# Shaping a nanobody against ribosome hibernation promoting factor

A helical glutamate, facing a pair of the binder's arginines, marks this site on ribosome hibernation promoting factor from Betaproteobacteria. The site also takes in a neighboring strand and the loop between them. All structures and binding effects here come from computation, not experiment.

Target (possibly one domain of the protein): MDITITGQNIEITEALESLIHEKFNKITRHFENITDVKFILKTENHNHIAECKLHLMHSEIFSDASGSDMYKVIDDLIHKIDRQVIKIKEKTKDHHQSEGVVRKHNQ

Starting nanobody: QVQLVESGGGLVQAEGSLRLSCLVSGDITSDYALGWYRQAPGKQREFVARIHKDGIRSYADSVRGRFTISKDNSKKTLYLQMGSLQPEDTAVYYCRLTDRGEYWGQGTQVTVSS

A model of the two together, with the target as the first chain:
């Protein structure tokens, strides 16, 4: 899994890198099918924006967040991404369960 | 105690490629971060790329897609693979290490001619 961060009108500090690593690890601990992750952090006037694109084996997830505090914006963004990953994980389980069990169930 | 030695700079034509190296020596911990900065004449030193101790790589927007940072832990060497070079990339490139303090190399000159 390859994680990259790009800054637009903002310096990518070691503190921001560490924050993203810490927060994103919570996702990778329960979801293994992420191949590539790209973050873009921006400042526009007084607004902080963070975007994230995740590449999965057969799909992509994109989300963003904005606000007045980049640390809060990153936290919000990671939470949004985690919810989308959970939805994908649940869809995969549902397809596997419906595919093969019905014929042998004698209860 | 910690020394950083850059190498691989030089004169290269526009659209060319160059690989910079930074050899790290001395007493360092396992929790260090390594990066590249550059300074063109009359300008402030600017961030180019960094590799986090956990493998996350960060780039300035101006070099995204053209430069790749990497490291070889067995050789204690940081690399910057520079592709699609333009005259605007002309600068002194500095290696930076953050460990228990901040350390800088002496820099290596990169000159991109048209």
């Amino acid at each position: 899994m390859d994680i990259t961060i790009t800054g637009q009108n903002i310096e990518i500090t070691e503190a921001l890198e560490s924050l993203i690593h810490e927060k994103f690890n919570k996702i990778t601990r329960h979801f293994e099918n992420i191949t590539d992750v790209k973050f873009i952090l921006k400042t526009e006037n007084h607004n902080h924006i963070a975007e994230c694109k995740l590449h999965l084996m057969h799909s992509e997830i994109f989300s963003d967040a904005s606000g007045s505090d980049m640390y809060k914006v990153i936290d919000d963004l990671i939470h949004k991404i985690d919810r989308q990953v959970i939805k994908i994980k649940e869809k995969t389980k549902d397809h596997h369960q419906s595919e093969g069990v019905v014929r042998k169930h004698n209860q | 105690q910690v020394q950083l030695v850059e190498s691989g700079g030089g004169l290269v034509q526009a659209e060319g490629s160059l690989r910079l190296s930074c050899l790290v020596s001395g007493d360092i911990t396992s929790d260090y971060a390594l990066g590249w900065y550059r300074q063109a004449p009359g300008k402030q030193r600017e961030f180019v790329a960094r590799i986090h101790k956990d493998g996350i790589r960060s780039y300035a927007d101006s070099v995204r897609g053209r430069f790749t940072i990497s490291k070889d832990n067995s050789k204690k060497t940081l690399y910057l693979q520079m592709g699609s070079l333009q005259p605007e990339d002309t600068a002194v490139y500095y290696c930076r290490l953050t460990d228990r303090g901040e350390y800088w190399g002496q820099g290596t000159q990169v000159t991109v001619s048209s």

Numbering runs sequentially along each chain and follows no antibody scheme. Each round makes one mutation in the baseline, the best design so far.

## Round 1

Problem: The binder's G55, in CDR2, has no steady contact with the target. Should G55I be avoided?

Solution: No, it greatly boosts predicted binding and joins the baseline. I55 packs against target I3 and forms a backbone hydrogen bond with it, probably extending the strand pairing while burying hydrophobic surface. Binder A33 and H52 gain packing on target E14, and binder F47 on target E11, while binder D54 and S58 lose some.

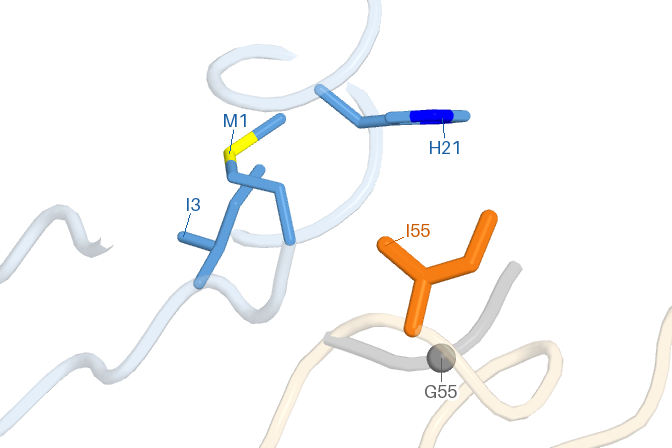
G55I near target M1, I3 and H21, with the old side chain gray, the new one orange and target residues blue. Only one of the repeated predictions is pictured each time, with dashes for its possible hydrogen bonds; the text counts only contacts that most of the models share.

## Round 2

Problem: The binder's S58, in CDR2, packs against target I12 and hydrogen-bonds to E17. Would the S58N variant outcompete the baseline?

Solution: No, it is predicted to lose. N58 keeps those contacts and adds a hydrogen bond to I12's backbone, but binder F47 and R50 lose packing, and binder Y59 loses its backbone bond to target G7. The larger side chain may nudge its neighbors out of place.

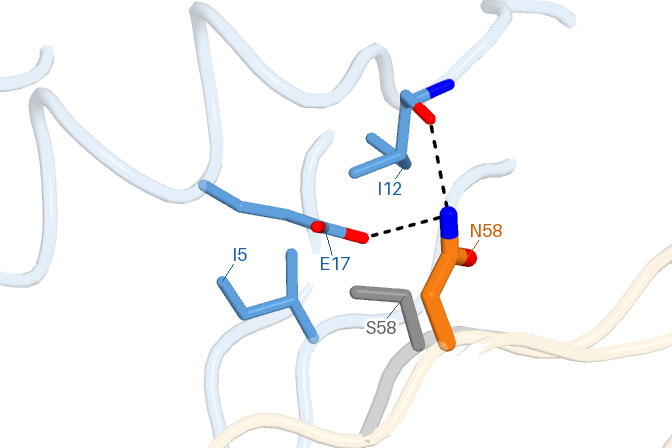
S58N with target I5, I12 and E17.

## Round 3

Problem: The binder's K53, in CDR2, only grazes target S18. Is binding better after K53R, or not?

Solution: Not better; predicted binding is essentially unchanged, so lysine stays. R53 merely brushes target S18 and H21, suggesting that neither positive side chain contributes much.

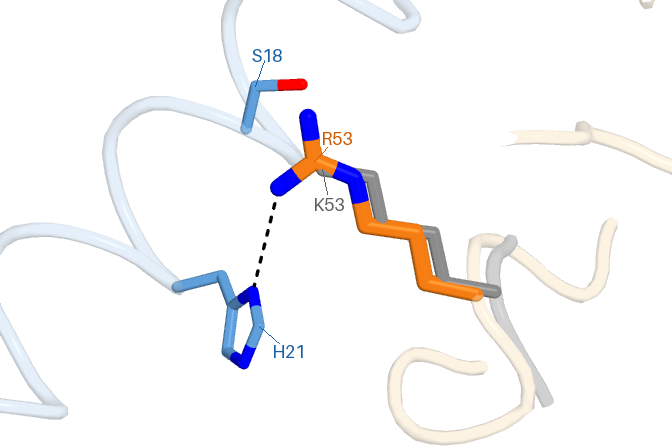
K53R with target S18 and H21.

## Round 4

Problem: The binder's R57, in CDR2, forms a salt bridge with target D2 and backbone hydrogen bonds with I3 and I5. Does R57K bring about stronger binding?

Solution: No; modelled binding roughly matches the baseline, which stands. K57 keeps the backbone bonds without the salt bridge, and binder F47 and I56 lose some packing. The backbone pairing seems to matter more than the charge pair.

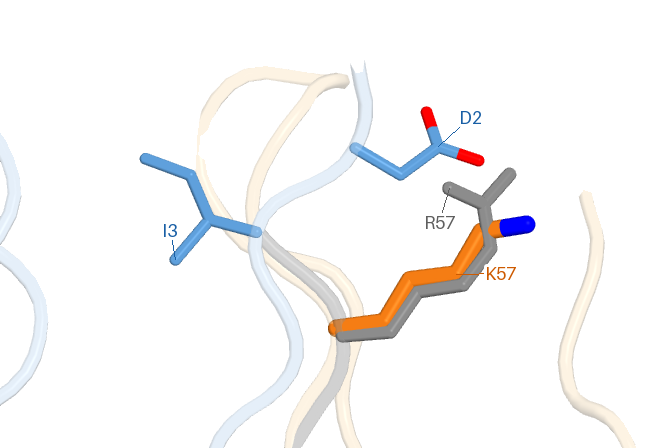
R57K with target D2 and I3.

## Round 5

Problem: The binder's Y59, in CDR2, packs against target T4 and makes backbone hydrogen bonds with I5 and G7. How does Y59H fare against the baseline?

Solution: It fares worse in the prediction. H59 retains only the I5 bond, and binder F47 leaves target E11. The smaller ring may support this stretch of backbone less well.

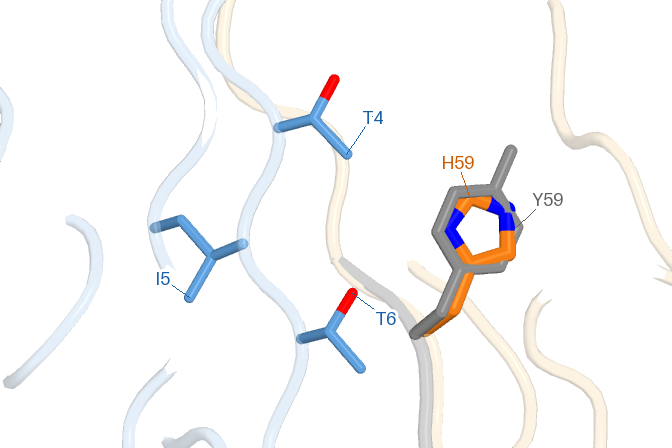
Y59H with target T4, I5 and T6.

## Round 6

Problem: In the baseline, the binder's H52, in CDR2, lies against target E14 and E17 and hydrogen-bonds to E17. With H52F, is binding tightened or loosened?

Solution: Tightened, by the look of the model, and H52F is carried forward alongside G55I. F52 gives up the hydrogen bond and rests on target E17 and S18. A broad nonpolar ring probably covers this helix surface well enough to outweigh the lost bond.

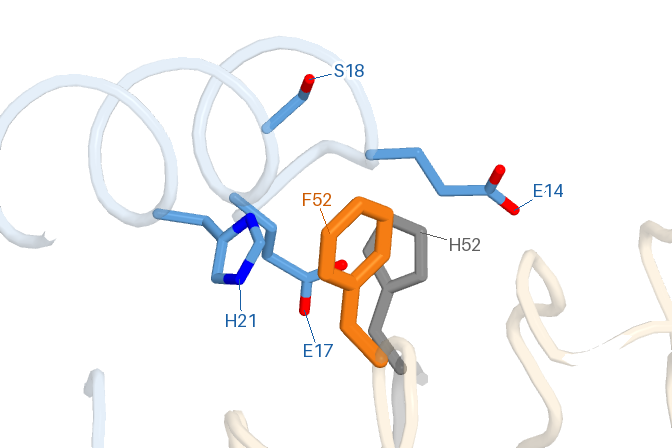
H52F with target E14, E17, S18 and H21.

## Round 7

Problem: With F52 in place, binder R57 still bridges to target D2 and pairs with the backbone of I3 and I5. Should R57K be avoided here?

Solution: Not necessarily; it is predicted to be neutral, and the baseline stands. Again the backbone bonds survive, and losing the salt bridge appears to cost little.

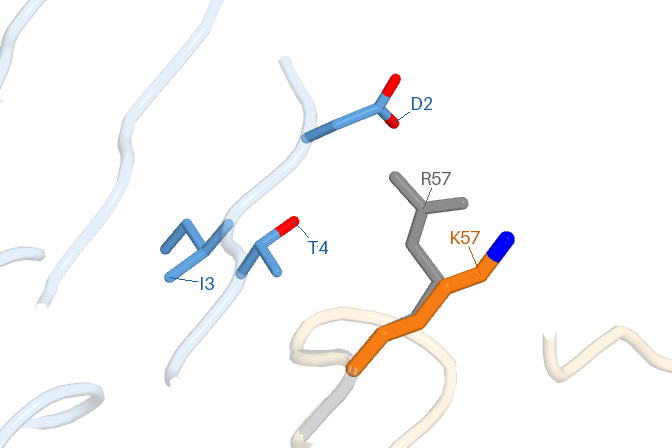
R57K with target D2, I3 and T4.

## Round 8

Problem: Binder K53 now lightly touches target H21. Would the K53R variant outcompete this baseline?

Solution: Plausibly not; they look evenly matched in the model, and lysine is retained. R53 skims target S18 and H21, apparently too peripheral to matter.

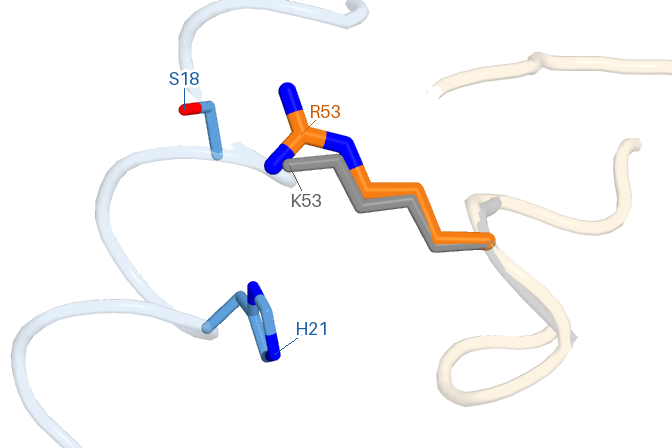
K53R with target S18 and H21.

## Round 9

Problem: Binder Y59 still rests on target T4 and bonds to the backbone of I5 and G7. Is binding better after Y59V, or not?

Solution: It is predicted to be worse. V59 keeps the I5 bond and packs against target T6 instead of T4, but loses the G7 bond. Histidine loses that bond too, so tyrosine's bulk may help hold the backbone in position.

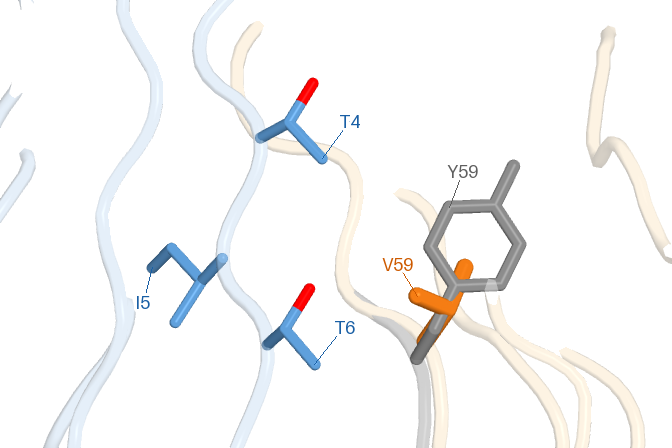
Y59V with target T4, I5 and T6.

## Round 10

Problem: Binder F52 covers target E17 and S18. Does F52M bring about stronger binding?

Solution: No, computed binding weakens. M52 lies against target E14 and E17 and lets go of S18. Methionine is also hydrophobic, so the ring's flat, rigid shape probably counts.

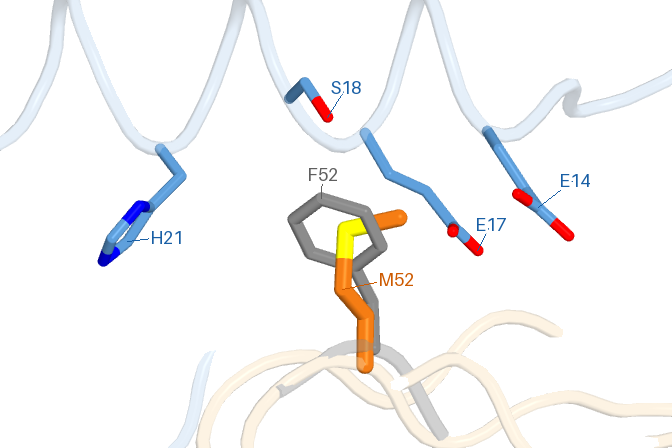
F52M with target E14, E17, S18 and H21.

## Round 11

Problem: The binder's T98, in CDR3, hydrogen-bonds to target E14 and packs against it. How does T98A fare against the baseline?

Solution: It fares far worse in the prediction. A98 hardly reaches E14, and binder A33 and F47 lose their packing on target E14 and E11. Threonine's hydroxyl likely satisfies a partly buried carboxylate, which alanine cannot do.

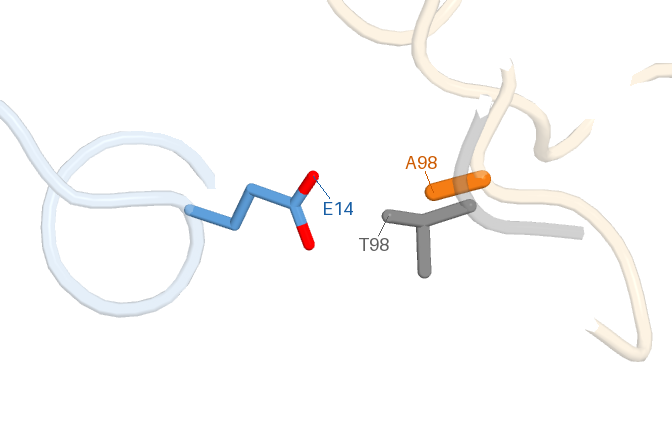
T98A with target E14.

## Round 12

Problem: Binder F52 sits on the target helix at E17 and S18. With F52T, is binding tightened or loosened?

Solution: Greatly loosened, going by the model. T52 makes only glancing contact with E17. Binder D54 gains packing on target H21, but binder A33, I55 and I56 lose contacts along the helix. Threonine seems too short to fill the ring's space.

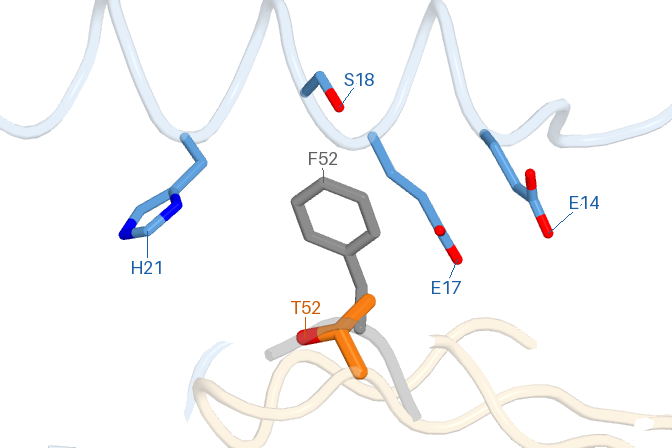
F52T with target E14, E17, S18 and H21.

## Round 13

Problem: Binder I55 now nestles against target I3 and H21. Should I55E be avoided?

Solution: Yes, predicted binding drops sharply. The variant yields no reliable complex, so its contacts are unknown. A carboxylate is probably a poor partner for the nonpolar side chain of target I3.

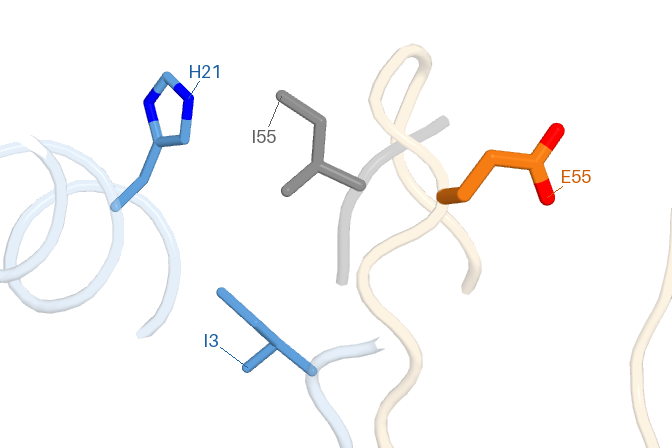
I55E, laid onto the earlier design's pose, with target I3 and H21.

## Round 14

Problem: Binder R57 retains its salt bridge to target D2 and its backbone bonds to I3 and I5. Would the R57Y variant outcompete the baseline?

Solution: Plausibly not; the prediction puts them level, and arginine stays. Y57 leans on D2 and preserves the backbone bonds. Since lysine and tyrosine are both tolerated, this position seems to work mainly through its backbone.

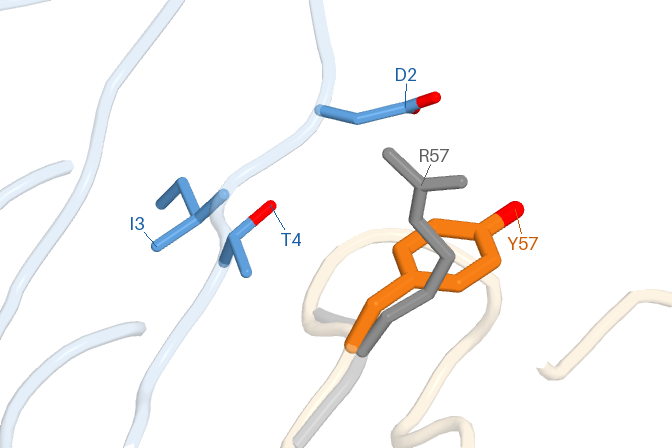
R57Y with target D2, I3 and T4.

## Round 15

Problem: The binder's I56, in CDR2, packs against target I3, I5, E17 and H21. Is binding better after I56A, or not?

Solution: It is predicted to be much worse, with no trustworthy binding arrangement to inspect. Isoleucine spans the target's strand and helix, and alanine would likely leave a cavity between them.

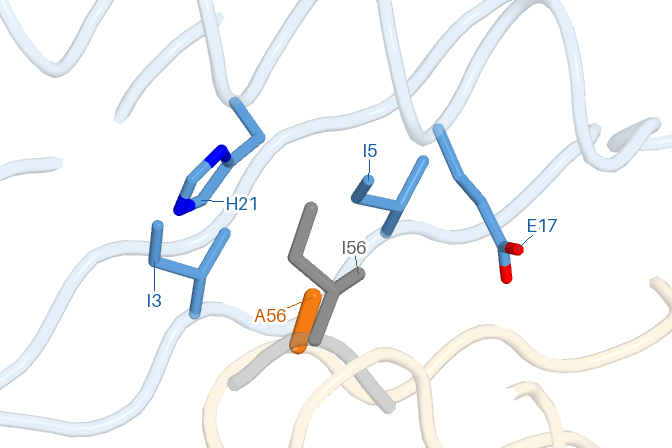
I56A with target I3, I5, E17 and H21.

## Round 16

Problem: The binder's R50, in CDR2, hydrogen-bonds to the backbone of target I12, packs against E14 and E17, and forms a salt bridge with E17. Does R50K bring about stronger binding?

Solution: No, modelled binding weakens severely. K50 keeps the hydrogen bond and salt bridge but not the packing. Binder F52 and D61 gain contacts, yet binder A33 and F47 lose theirs, and binder R96 no longer bridges to target E14. Arginine's flat guanidinium group may organize this region in a way that charge alone cannot.

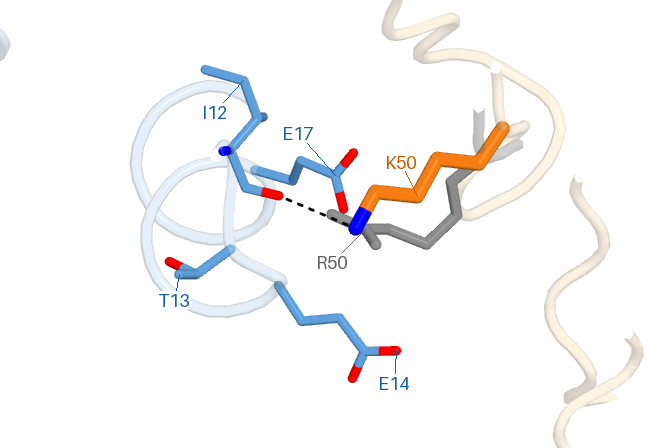
R50K with target I12, T13, E14 and E17.

## The resulting design

The best design carries G55I and H52F. It is predicted to bind far better than the start, with a confidently modelled interface.

Final nanobody: QVQLVESGGGLVQAEGSLRLSCLVSGDITSDYALGWYRQAPGKQREFVARIFKDIIRSYADSVRGRFTISKDNSKKTLYLQMGSLQPEDTAVYYCRLTDRGEYWGQGTQVTVSS

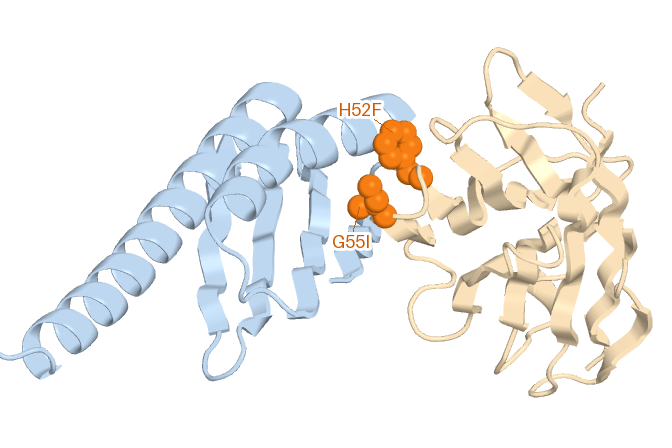
The final complex, with the target pale blue, the binder pale orange and the side chains that differ from the start as orange spheres.

## What this target wants

The predictions favor a CDR2 that pairs with the target strand through the backbones of binder R57 and Y59. Next to that pairing, they favor bulky hydrophobic side chains, with isoleucine at binder positions 55 and 56 against target I3 and H21. Phenylalanine suits binder position 52 on the helix, and tyrosine suits position 59 along the strand.

Around target E14 and E17, the models favor precise polar partners: arginine at binder position 50, a small serine at 58 and threonine at 98. Binder R96 adds a salt bridge, though it is not tested by mutation. Binder positions 53 and 57 tolerate the substitutions tried.

The predictions argue against a negative charge at binder position 55, lysine at 50, asparagine at 58, methionine at 52, and smaller side chains at 52, 56, 59 or 98.